# Interface substitutions in a minibinder against a Pedobacter short chain dehydrogenase

The target was a short chain dehydrogenase from Pedobacter.

Target sequence: MTLEKNTLAVVLNGSSLQGITAAKNLIHQYNRVLLVGHDRTELKAAMTEIAKQCPADKILYVEADLTRKSELAKLICLVKDKFGGADYVENCMQIEDATALAAFQTALKAFEEAALNSLQLA

Starting minibinder sequence: NNLPYVRPVFPSEEGEELANFLLEKAEKGELPFDKFKEAKSLDELVDVIKEVAKKHPGGKKFVGLMENADEEDKKKLHNLIKAIYILYAN

Backbone model:
């Protein structure tokens, strides 16, 4: 009997076409994949599509507005409290405004630093 | 049991309200990040949060919640403060 590893990949903007494509690859590399997005209906549809290729219990979703720091803070806490941290983060956010993109990339780096198990520096 | 939605930082409505209170103060630049960084224990961290709660209108109700927090609740509060620090202190 082989014990399942408790590994997690997080896909930001996971209901997008890019996010679904990434998740379809990540379900073969990680025990669980968490889809994050702002629209619950789109997330459920994305989860259903990906679950055609894997056991349904490998795909999870959470509704969060990733453009808000308060929602990112709650996401960090969710990932740490429920999963012990993430092992990979895939960013599929598409932000066209240069100022907003720069702000998000700064927040994303902070998110990765706080949530990723493999980025805890020595 | 892992459900796919965002859960409260604490397993109660009051705990979620405390989390939202702290996030609101972080948005307004009203959190004492130097004091959070200087805390050497979970109890010291909680004491700093109590000071913030006493100082602001509508925060008094959280003092009792924090006085009754168990170690798991304190760890969740610590994770929230670390998340706030890394996202808002820059």
């Amino acid at each position: 009997m082989t014990l399942e590893k408790n590994t997690l990949a997080v896909v930001l903007n996971g209901s997008s076409l890019q996010g679904i494509t990434a998740a379809k690859n990540l379900i073969h590399q990680y025990n669980r994949v968490l889809l994050v997005g702002h629209d619950r209906t789109e997330l459920k549809a994305a989860m259903t599509e990906i679950a055609k290729q894997c056991p349904a219990d490998k795909i999870l979703y959470v509704e969060a507005d990733l453009t808000r720091k308060s929602e990112l803070a709650k996401l960090i806490c969710l990932v740490k409290d429920k999963f012990g941290g993430a092992d990979y983060v895939e960013n599929c956010m598409q932000i066209e405004d240069a100022t907003a993109l720069a702000a998000f990339q700064t927040a994303l780096k902070a998110f990765e630093e706080a949530a990723l198990n493999s980025l805890q520096l020595a | 049991n892992n459900l796919p939605y965002v859960r409260p930082v604490f397993p109660s409505e009051e705990g979620e309200e405390l989390a939202n209170f702290l996030l609101e103060k972080a948005e307004k630049g009203e959190l004492p990040f130097d004091k959070f960084k200087e805390a050497k224990s979970l109890d010291e961290l909680v004491d700093v949060i109590k000071e913030v709660a006493k100082k602001h209108p509508g925060g008094k109700k959280f003092v009792g919640l924090m006085e009754n927090a168990d170690e798991e609740d304190k760890k969740k509060l610590h994770n929230l403060i670390k998340a706030i620090y890394i996202l808002y202190a820059n």

All structures and outcomes described here were predicted computationally, and none was tested by experiment.

## The N-terminal loop and helix 5

The first candidate combined Tyr5Phe and Ala83Phe, with the starting design as the reference. Tyr5, in the binder's N-terminal loop, grazed the target's Val62 and Leu78, while Ala83, in its helix 5, sat against the target's Ala73 and Ile76. Predicted binding was far weaker, and the binder could not be placed reliably. A phenyl ring may not have fitted the space occupied by alanine's methyl group, although the two substitutions were not separated.

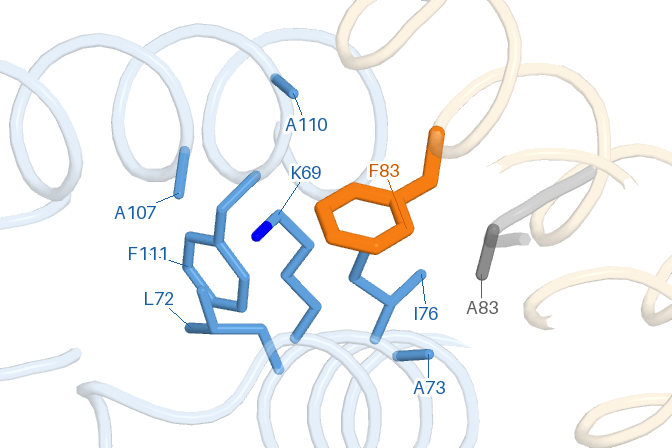
Ala83Phe near the target's Ala73 and Ile76, with the old side chain in gray, the new one in orange and target residues in blue. Throughout, dashed lines are the polar contacts of just the one model drawn; the description keeps to bonds found in a majority of the models.

Pro4Tyr replaced a loop residue that only brushed the target's Val62. The candidate was predicted to bind far more weakly and had no dependable position on the target. So light a contact hardly explained the loss, but the loop may have lacked room for an aromatic ring.

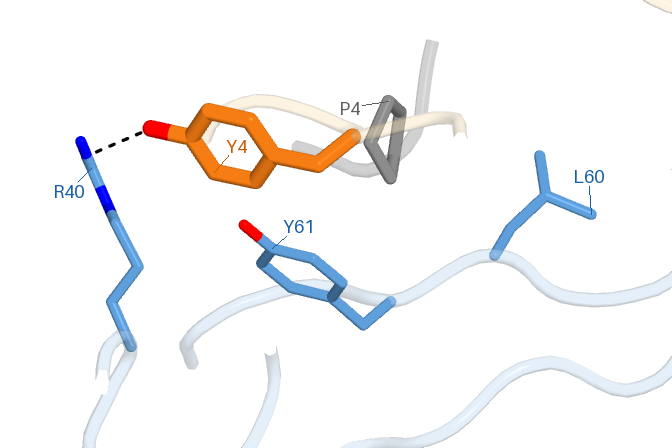
Pro4Tyr with the target's Arg40, Leu60 and Tyr61.

Tyr88Asn altered the end of helix 5, where the tyrosine lay against the target's Lys69 and hydrogen-bonded to the backbone of Ser70. Binding was far weaker in the prediction, with no convincing complex. Asparagine can form hydrogen bonds, but it probably lacked both the reach and the broad surface of tyrosine.

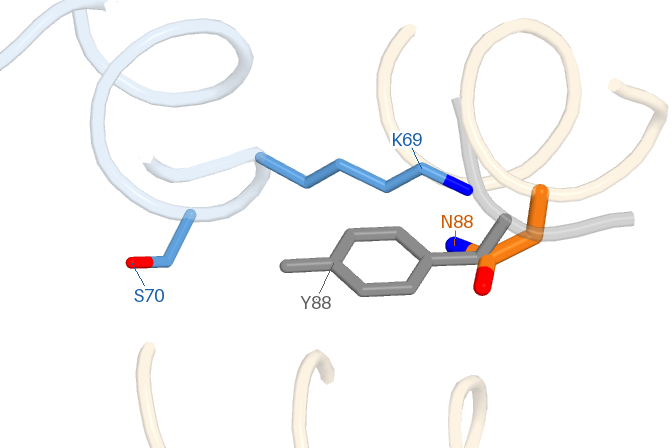
Tyr88Asn with the target's Lys69 and Ser70.

Glu27Leu and Lys76Ala were introduced together. Glu27, in the binder's helix 1, had no persistent target contact, and Lys76, in helix 5, just reached the target's Asp81. Predicted binding became far weaker, leaving the binder's placement uncertain. Removing a positive charge near Asp81 may have contributed, but these sparse contacts did not account for so large an effect.

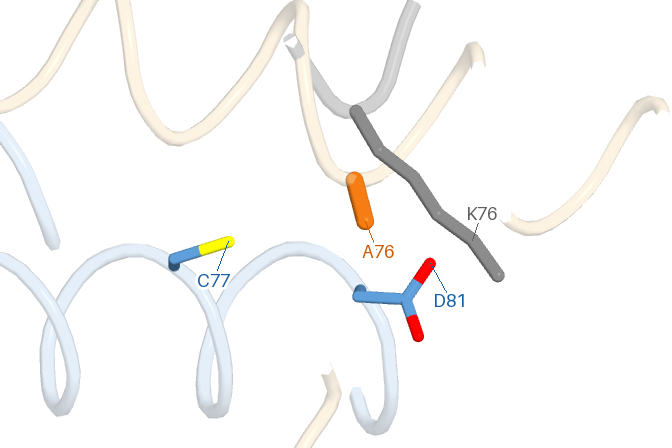
Lys76Ala with the target's Cys77 and Asp81.

## The hydrophobic patch and its margins

The next candidate carried Ala83Met and Leu87Asp. Ala83 rested on the target's Ala73 and Ile76. Leu87 shared those partners, also touched Leu72 and Ala107, and made a backbone hydrogen bond with Lys69. The pair gave far weaker predicted binding and no trustworthy arrangement of the chains. Burying a carboxylate among nonpolar side chains is costly and was a plausible cause, though methionine may also have crowded position 83.

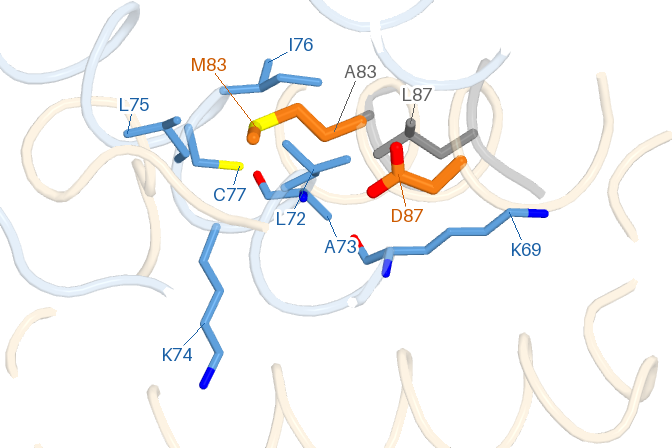
Leu87Asp and Ala83Met, overlaid on the earlier design's pose, with target residues including Lys69, Leu72, Ala73 and Ile76.

Ile86Ala shortened a helix 5 side chain that lay against the target's Ala110 and Ala114. Predicted binding was stronger, and this candidate became the reference. The alanine only skimmed those two residues, and an unfavorable approach between the binder's Arg7 and the target's Lys82 disappeared. The smaller residue may have let the helix settle more comfortably, and alanine also favors helices more than β-branched isoleucine does.

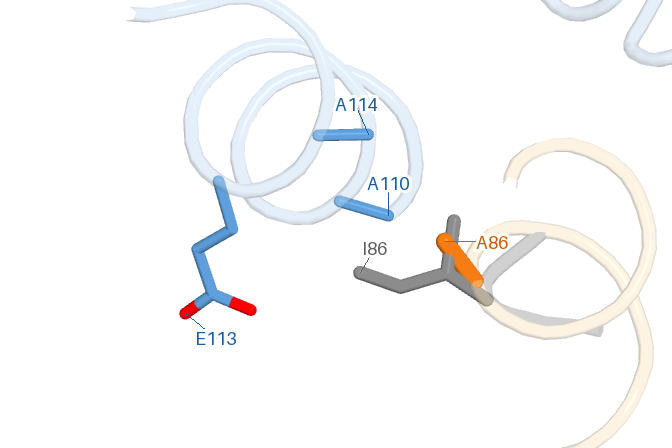
Ile86Ala with the target's Ala110, Glu113 and Ala114.

Tyr5Ser removed a loop aromatic that, in the new reference, had no lasting contact with the target. The prediction was for weaker binding. Serine grazed the target's Leu78, and the binder's Asn79 gained a contact with Lys80. Neither change explained the decline, although tyrosine may have helped to shape the loop.

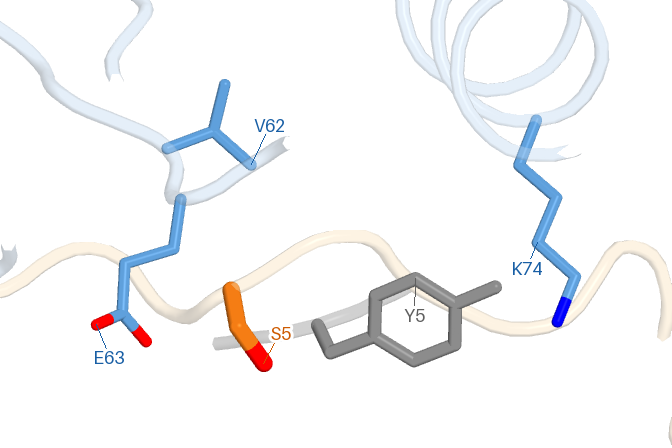
Tyr5Ser with the target's Val62, Glu63 and Lys74.

Val6Ile lengthened the neighboring side chain, which touched the target's Leu78 and Lys82. Predicted binding was essentially unchanged, and the reference was kept. Isoleucine met Lys74 and Leu75 instead, apparently trading one set of packing partners for another of similar value.

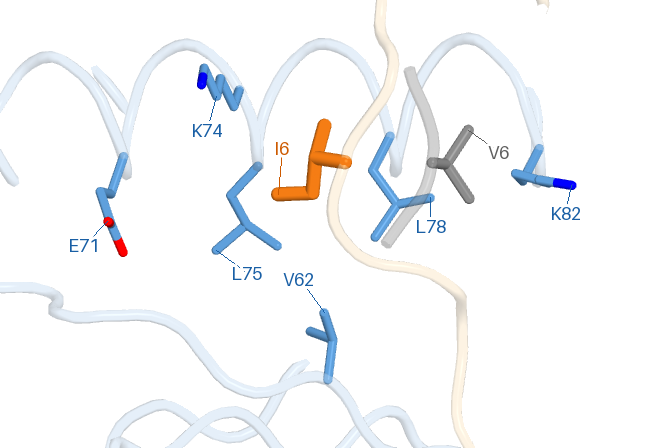
Val6Ile with target residues including Lys74, Leu75, Leu78 and Lys82.

Asn79Tyr replaced a helix 5 residue that hydrogen-bonded to the target's Asp81. It made little difference to predicted binding and was not retained. The ring lay across Cys77, Lys80 and Asp81, while the binder's Glu16 gained a salt bridge with the target's Lys74 and its Glu72 came close to the similarly charged Asp81. The gains may have been offset by that repulsion and the lost hydrogen bond.

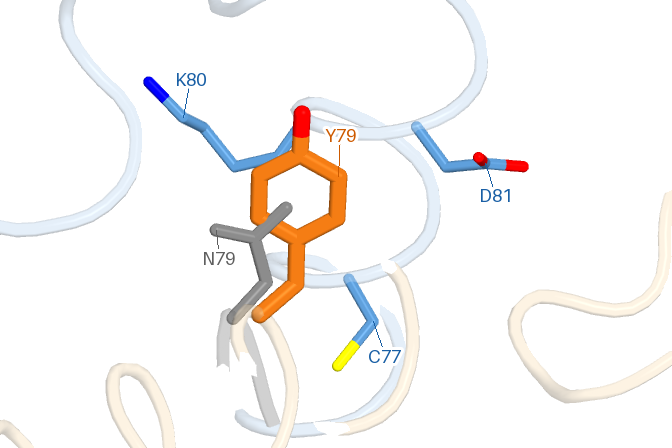
Asn79Tyr with the target's Cys77, Lys80 and Asp81.

## Contacts at the two ends of the binder

Asn2Asp and Pro4Gly were combined in the N-terminal loop. Asn2 rested against Tyr61, in a β-strand of the target, whereas Pro4 no longer had a consistent partner. This candidate was predicted to bind more strongly and became the reference, carrying Ile86Ala with it. Asp2 kept the Tyr61 contact and added a salt bridge with Arg40. Gly4 and Val6 formed backbone hydrogen bonds with the target's Glu63, Asn1 came against Tyr61, and Val6 left Leu78 and met Lys74. Glycine is flexible and has the backbone NH that proline lacks, so it may have helped the loop pair with the strand, but neither substitution was tested alone.

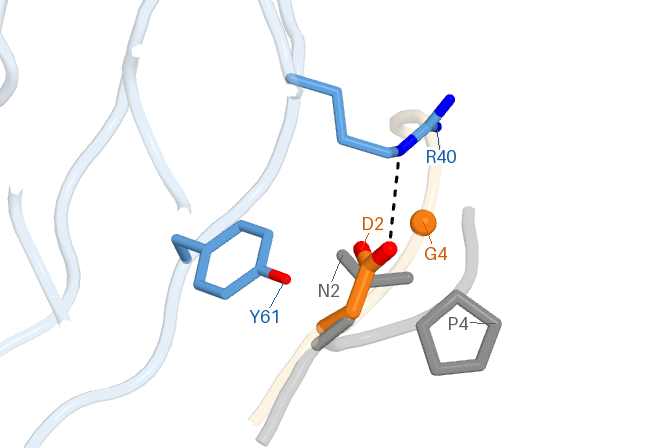
Pro4Gly and Asn2Asp with the target's Arg40 and Tyr61.

Leu80Val and Ala86Pro changed two helix 5 residues, which contacted the target's Cys77 and Ala110, respectively. Far weaker binding was predicted. Valine scarcely reached Cys77, proline still touched Ala110, and the binder shifted. Its Asn1 lost hydrogen bonds to the backbone of the target's Ala56, Ile59 and Tyr61, while Gly4 paired with Tyr61 and Asp2 gained a salt bridge with Lys44. Proline could have distorted the helix and valine loosened its packing, in unknown proportions.

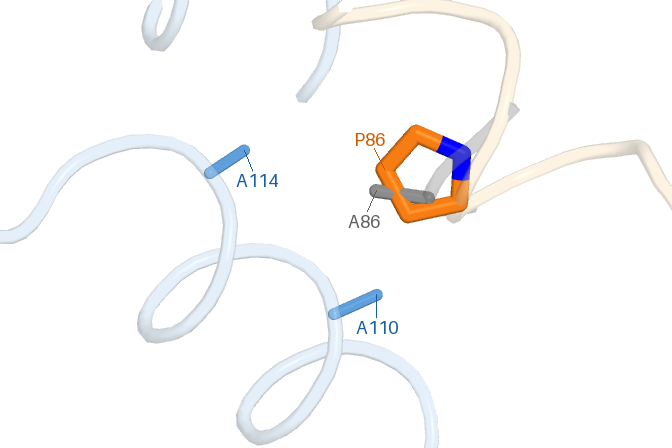
Ala86Pro with the target's Ala110 and Ala114.

Gly4Phe was paired with Leu87Asp. Gly4 made its backbone bond with the target's Glu63, and Leu87 occupied the nonpolar patch beside Lys69, which now included Ala110. Predicted binding was far weaker, and no reliable complex emerged. Either substitution could have been responsible, since an aromatic at position 4 and an aspartate at position 87 had each accompanied a large loss before.

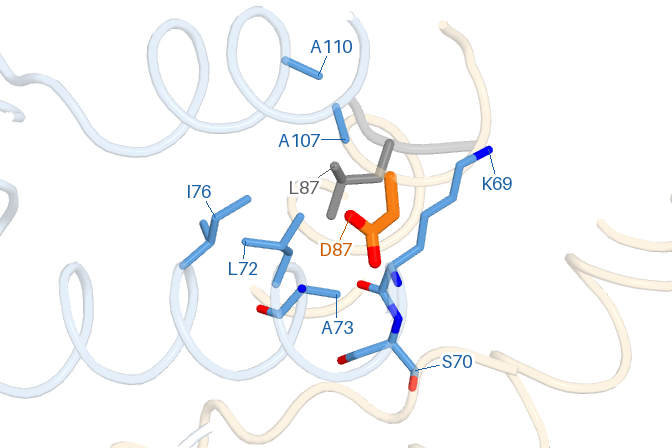
Leu87Asp, overlaid on the earlier design's pose, with target residues including Leu72, Ile76, Ala107 and Ala110.

Ala86Glu put an acidic side chain where alanine touched the target's Ala110. Binding was predicted to be weaker. Glutamate contacted Ala110, Glu113 and Ala114, and the binder shifted, with the same loop rearrangement seen for Leu80Val and Ala86Pro. Repulsion from Glu113 was a likely factor, and added bulk may have been another, given the earlier preference for alanine over isoleucine.

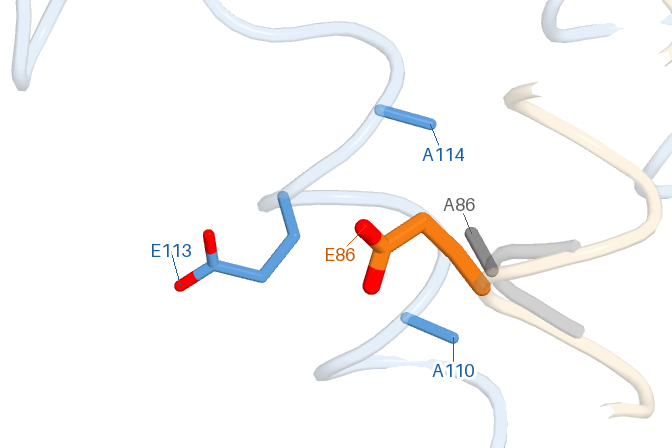
Ala86Glu with the target's Ala110, Glu113 and Ala114.

## Side chains facing the target's helices

Leu87Phe enlarged the binder residue lying among the target's Leu72, Ala73, Ile76, Ala107 and Ala110 and bonded through the backbone to Lys69. The result was far weaker predicted binding. Phenylalanine kept these neighbors and reached Phe111, but the hydrogen bond was lost. The binder's Pro8 and Lys82 gained contacts with the target's Lys74 and Leu121, respectively, while its Val9 left Cys77 and its Ala86 left Ala110. The ring was probably too large to sit in the patch without disturbing its surroundings.

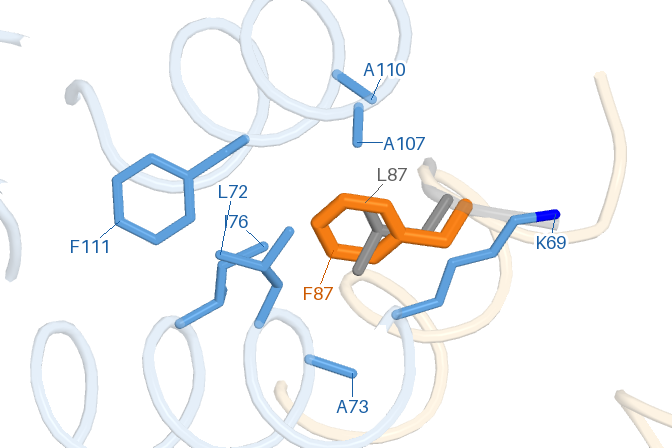
Leu87Phe with target residues including Lys69, Leu72, Ile76 and Phe111.

Lys76Phe replaced the binder lysine that now lay against the target's Asp81. Predicted binding weakened. Phenylalanine found no steady partner and the binder shifted, with Asn1 again losing its hydrogen bonds and Gly4 pairing with the target's Tyr61. Together with the earlier candidate containing Lys76Ala, this suggested that a positive charge was useful near Asp81.

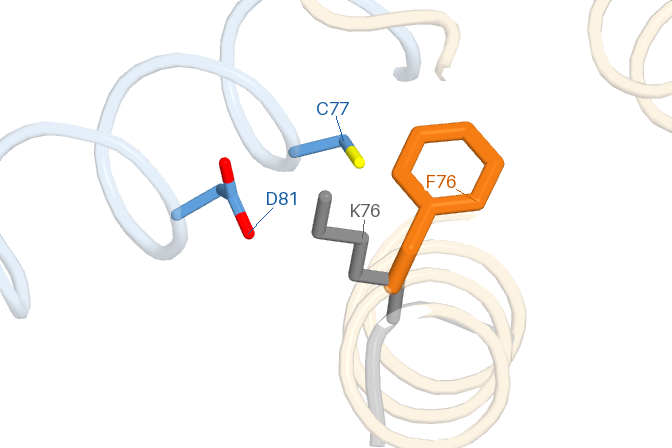
Lys76Phe with the target's Cys77 and Asp81.

Val6Leu and Leu87Val exchanged side chains between the loop and helix 5. Val6 touched the target's Ala64, Lys74 and Leu75 and bonded to the Glu63 backbone, while Leu87 filled its nonpolar patch. The exchange led to weaker predicted binding. Leu6 added Val62 and Glu71 but lost the backbone bond. Val87 no longer reached Ile76, Ala107 or Ala110 and touched Lys69 without a hydrogen bond, and the binder's Lys76 left Asp81. An underfilled patch and poorer strand pairing could both have contributed.

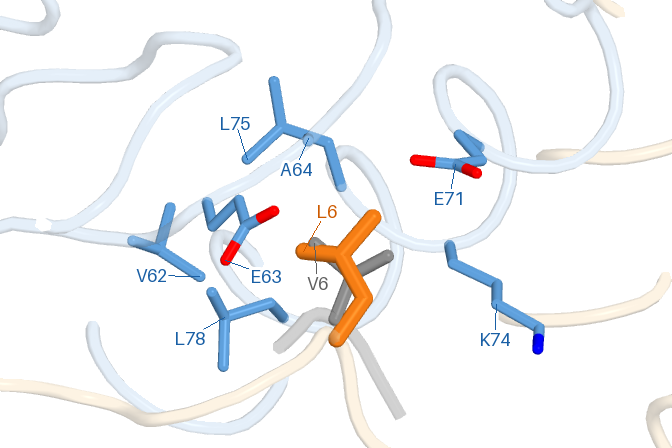
Val6Leu with target residues including Val62, Glu63, Ala64, Lys74 and Leu75.

Arg7Phe changed a loop residue that lightly touched the target's Lys74. The candidate was predicted to bind more weakly. Both Phe7 and the binder's Val9 came against Lys74, but Ala86 and Leu87 lost contact with the target's Ala110. The extra loop packing may have come at the expense of helix 5, although the contacts did not show how.

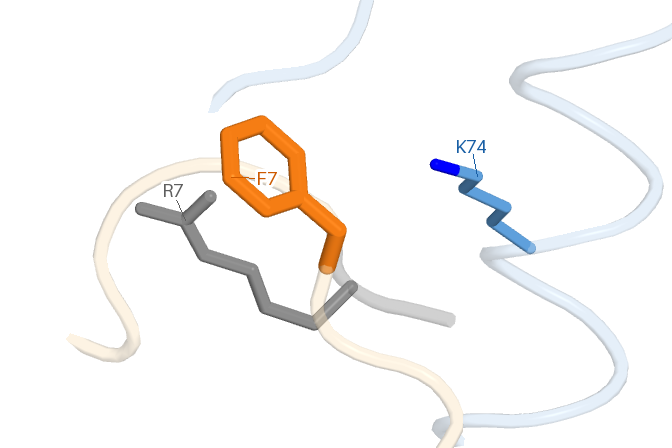
Arg7Phe with the target's Lys74.

## What the target required of a binder

The best design carried Asn2Asp, Pro4Gly and Ile86Ala. Its modelled interface was confident, and its predicted binding was far stronger than that of the starting design.

Final minibinder sequence: NDLGYVRPVFPSEEGEELANFLLEKAEKGELPFDKFKEAKSLDELVDVIKEVAKKHPGGKKFVGLMENADEEDKKKLHNLIKAIYALYAN

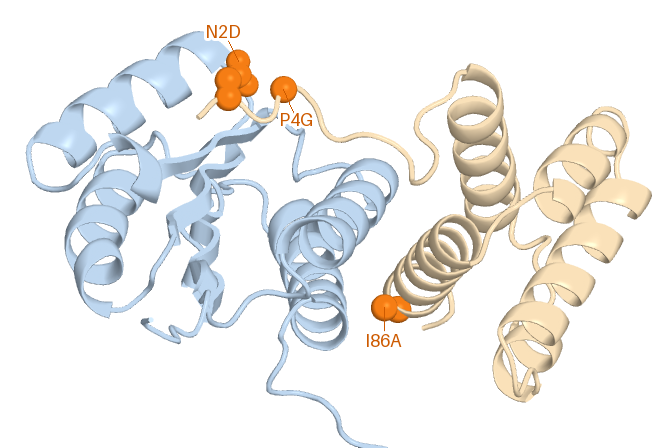
The final complex, with the target in pale blue, the binder in pale orange and the side chains that differ from the start as orange spheres.

The predictions favored a closely fitted helix 5. Leucine at binder position 87 suited the patch formed by the target's Leu72, Ala73, Ile76, Ala107 and Ala110, with alanines at positions 83 and 86 beside it. Tyr88 supplied ring packing and a hydrogen bond at the target's Lys69 and Ser70, Leu80 covered Cys77, and Lys76 offered a positive charge near Asp81. The helix 1 contacts of Asn20 and Leu23 with the target's Lys74 persisted but were never varied.

At the N-terminus, the predictions favored a loop able to hydrogen-bond along the target strand from Ile59 to Glu63, with an acidic residue at position 2 facing Arg40 and glycine at position 4, a combination supported only as a pair. Tyrosine was preferred to serine at position 5, while position 6 accepted valine or isoleucine and position 79 accepted asparagine or tyrosine.

The predictions disfavored aromatics at positions 4, 7, 76 and 87, glutamate at 86 and asparagine at 88. Larger residues at 83, proline at 86, valine at 80 or 87 and aspartate at 87 also appeared best avoided, although each was seen only alongside another substitution. Throughout, fit and backbone pairing seemed to matter more to predicted binding than added side-chain contact.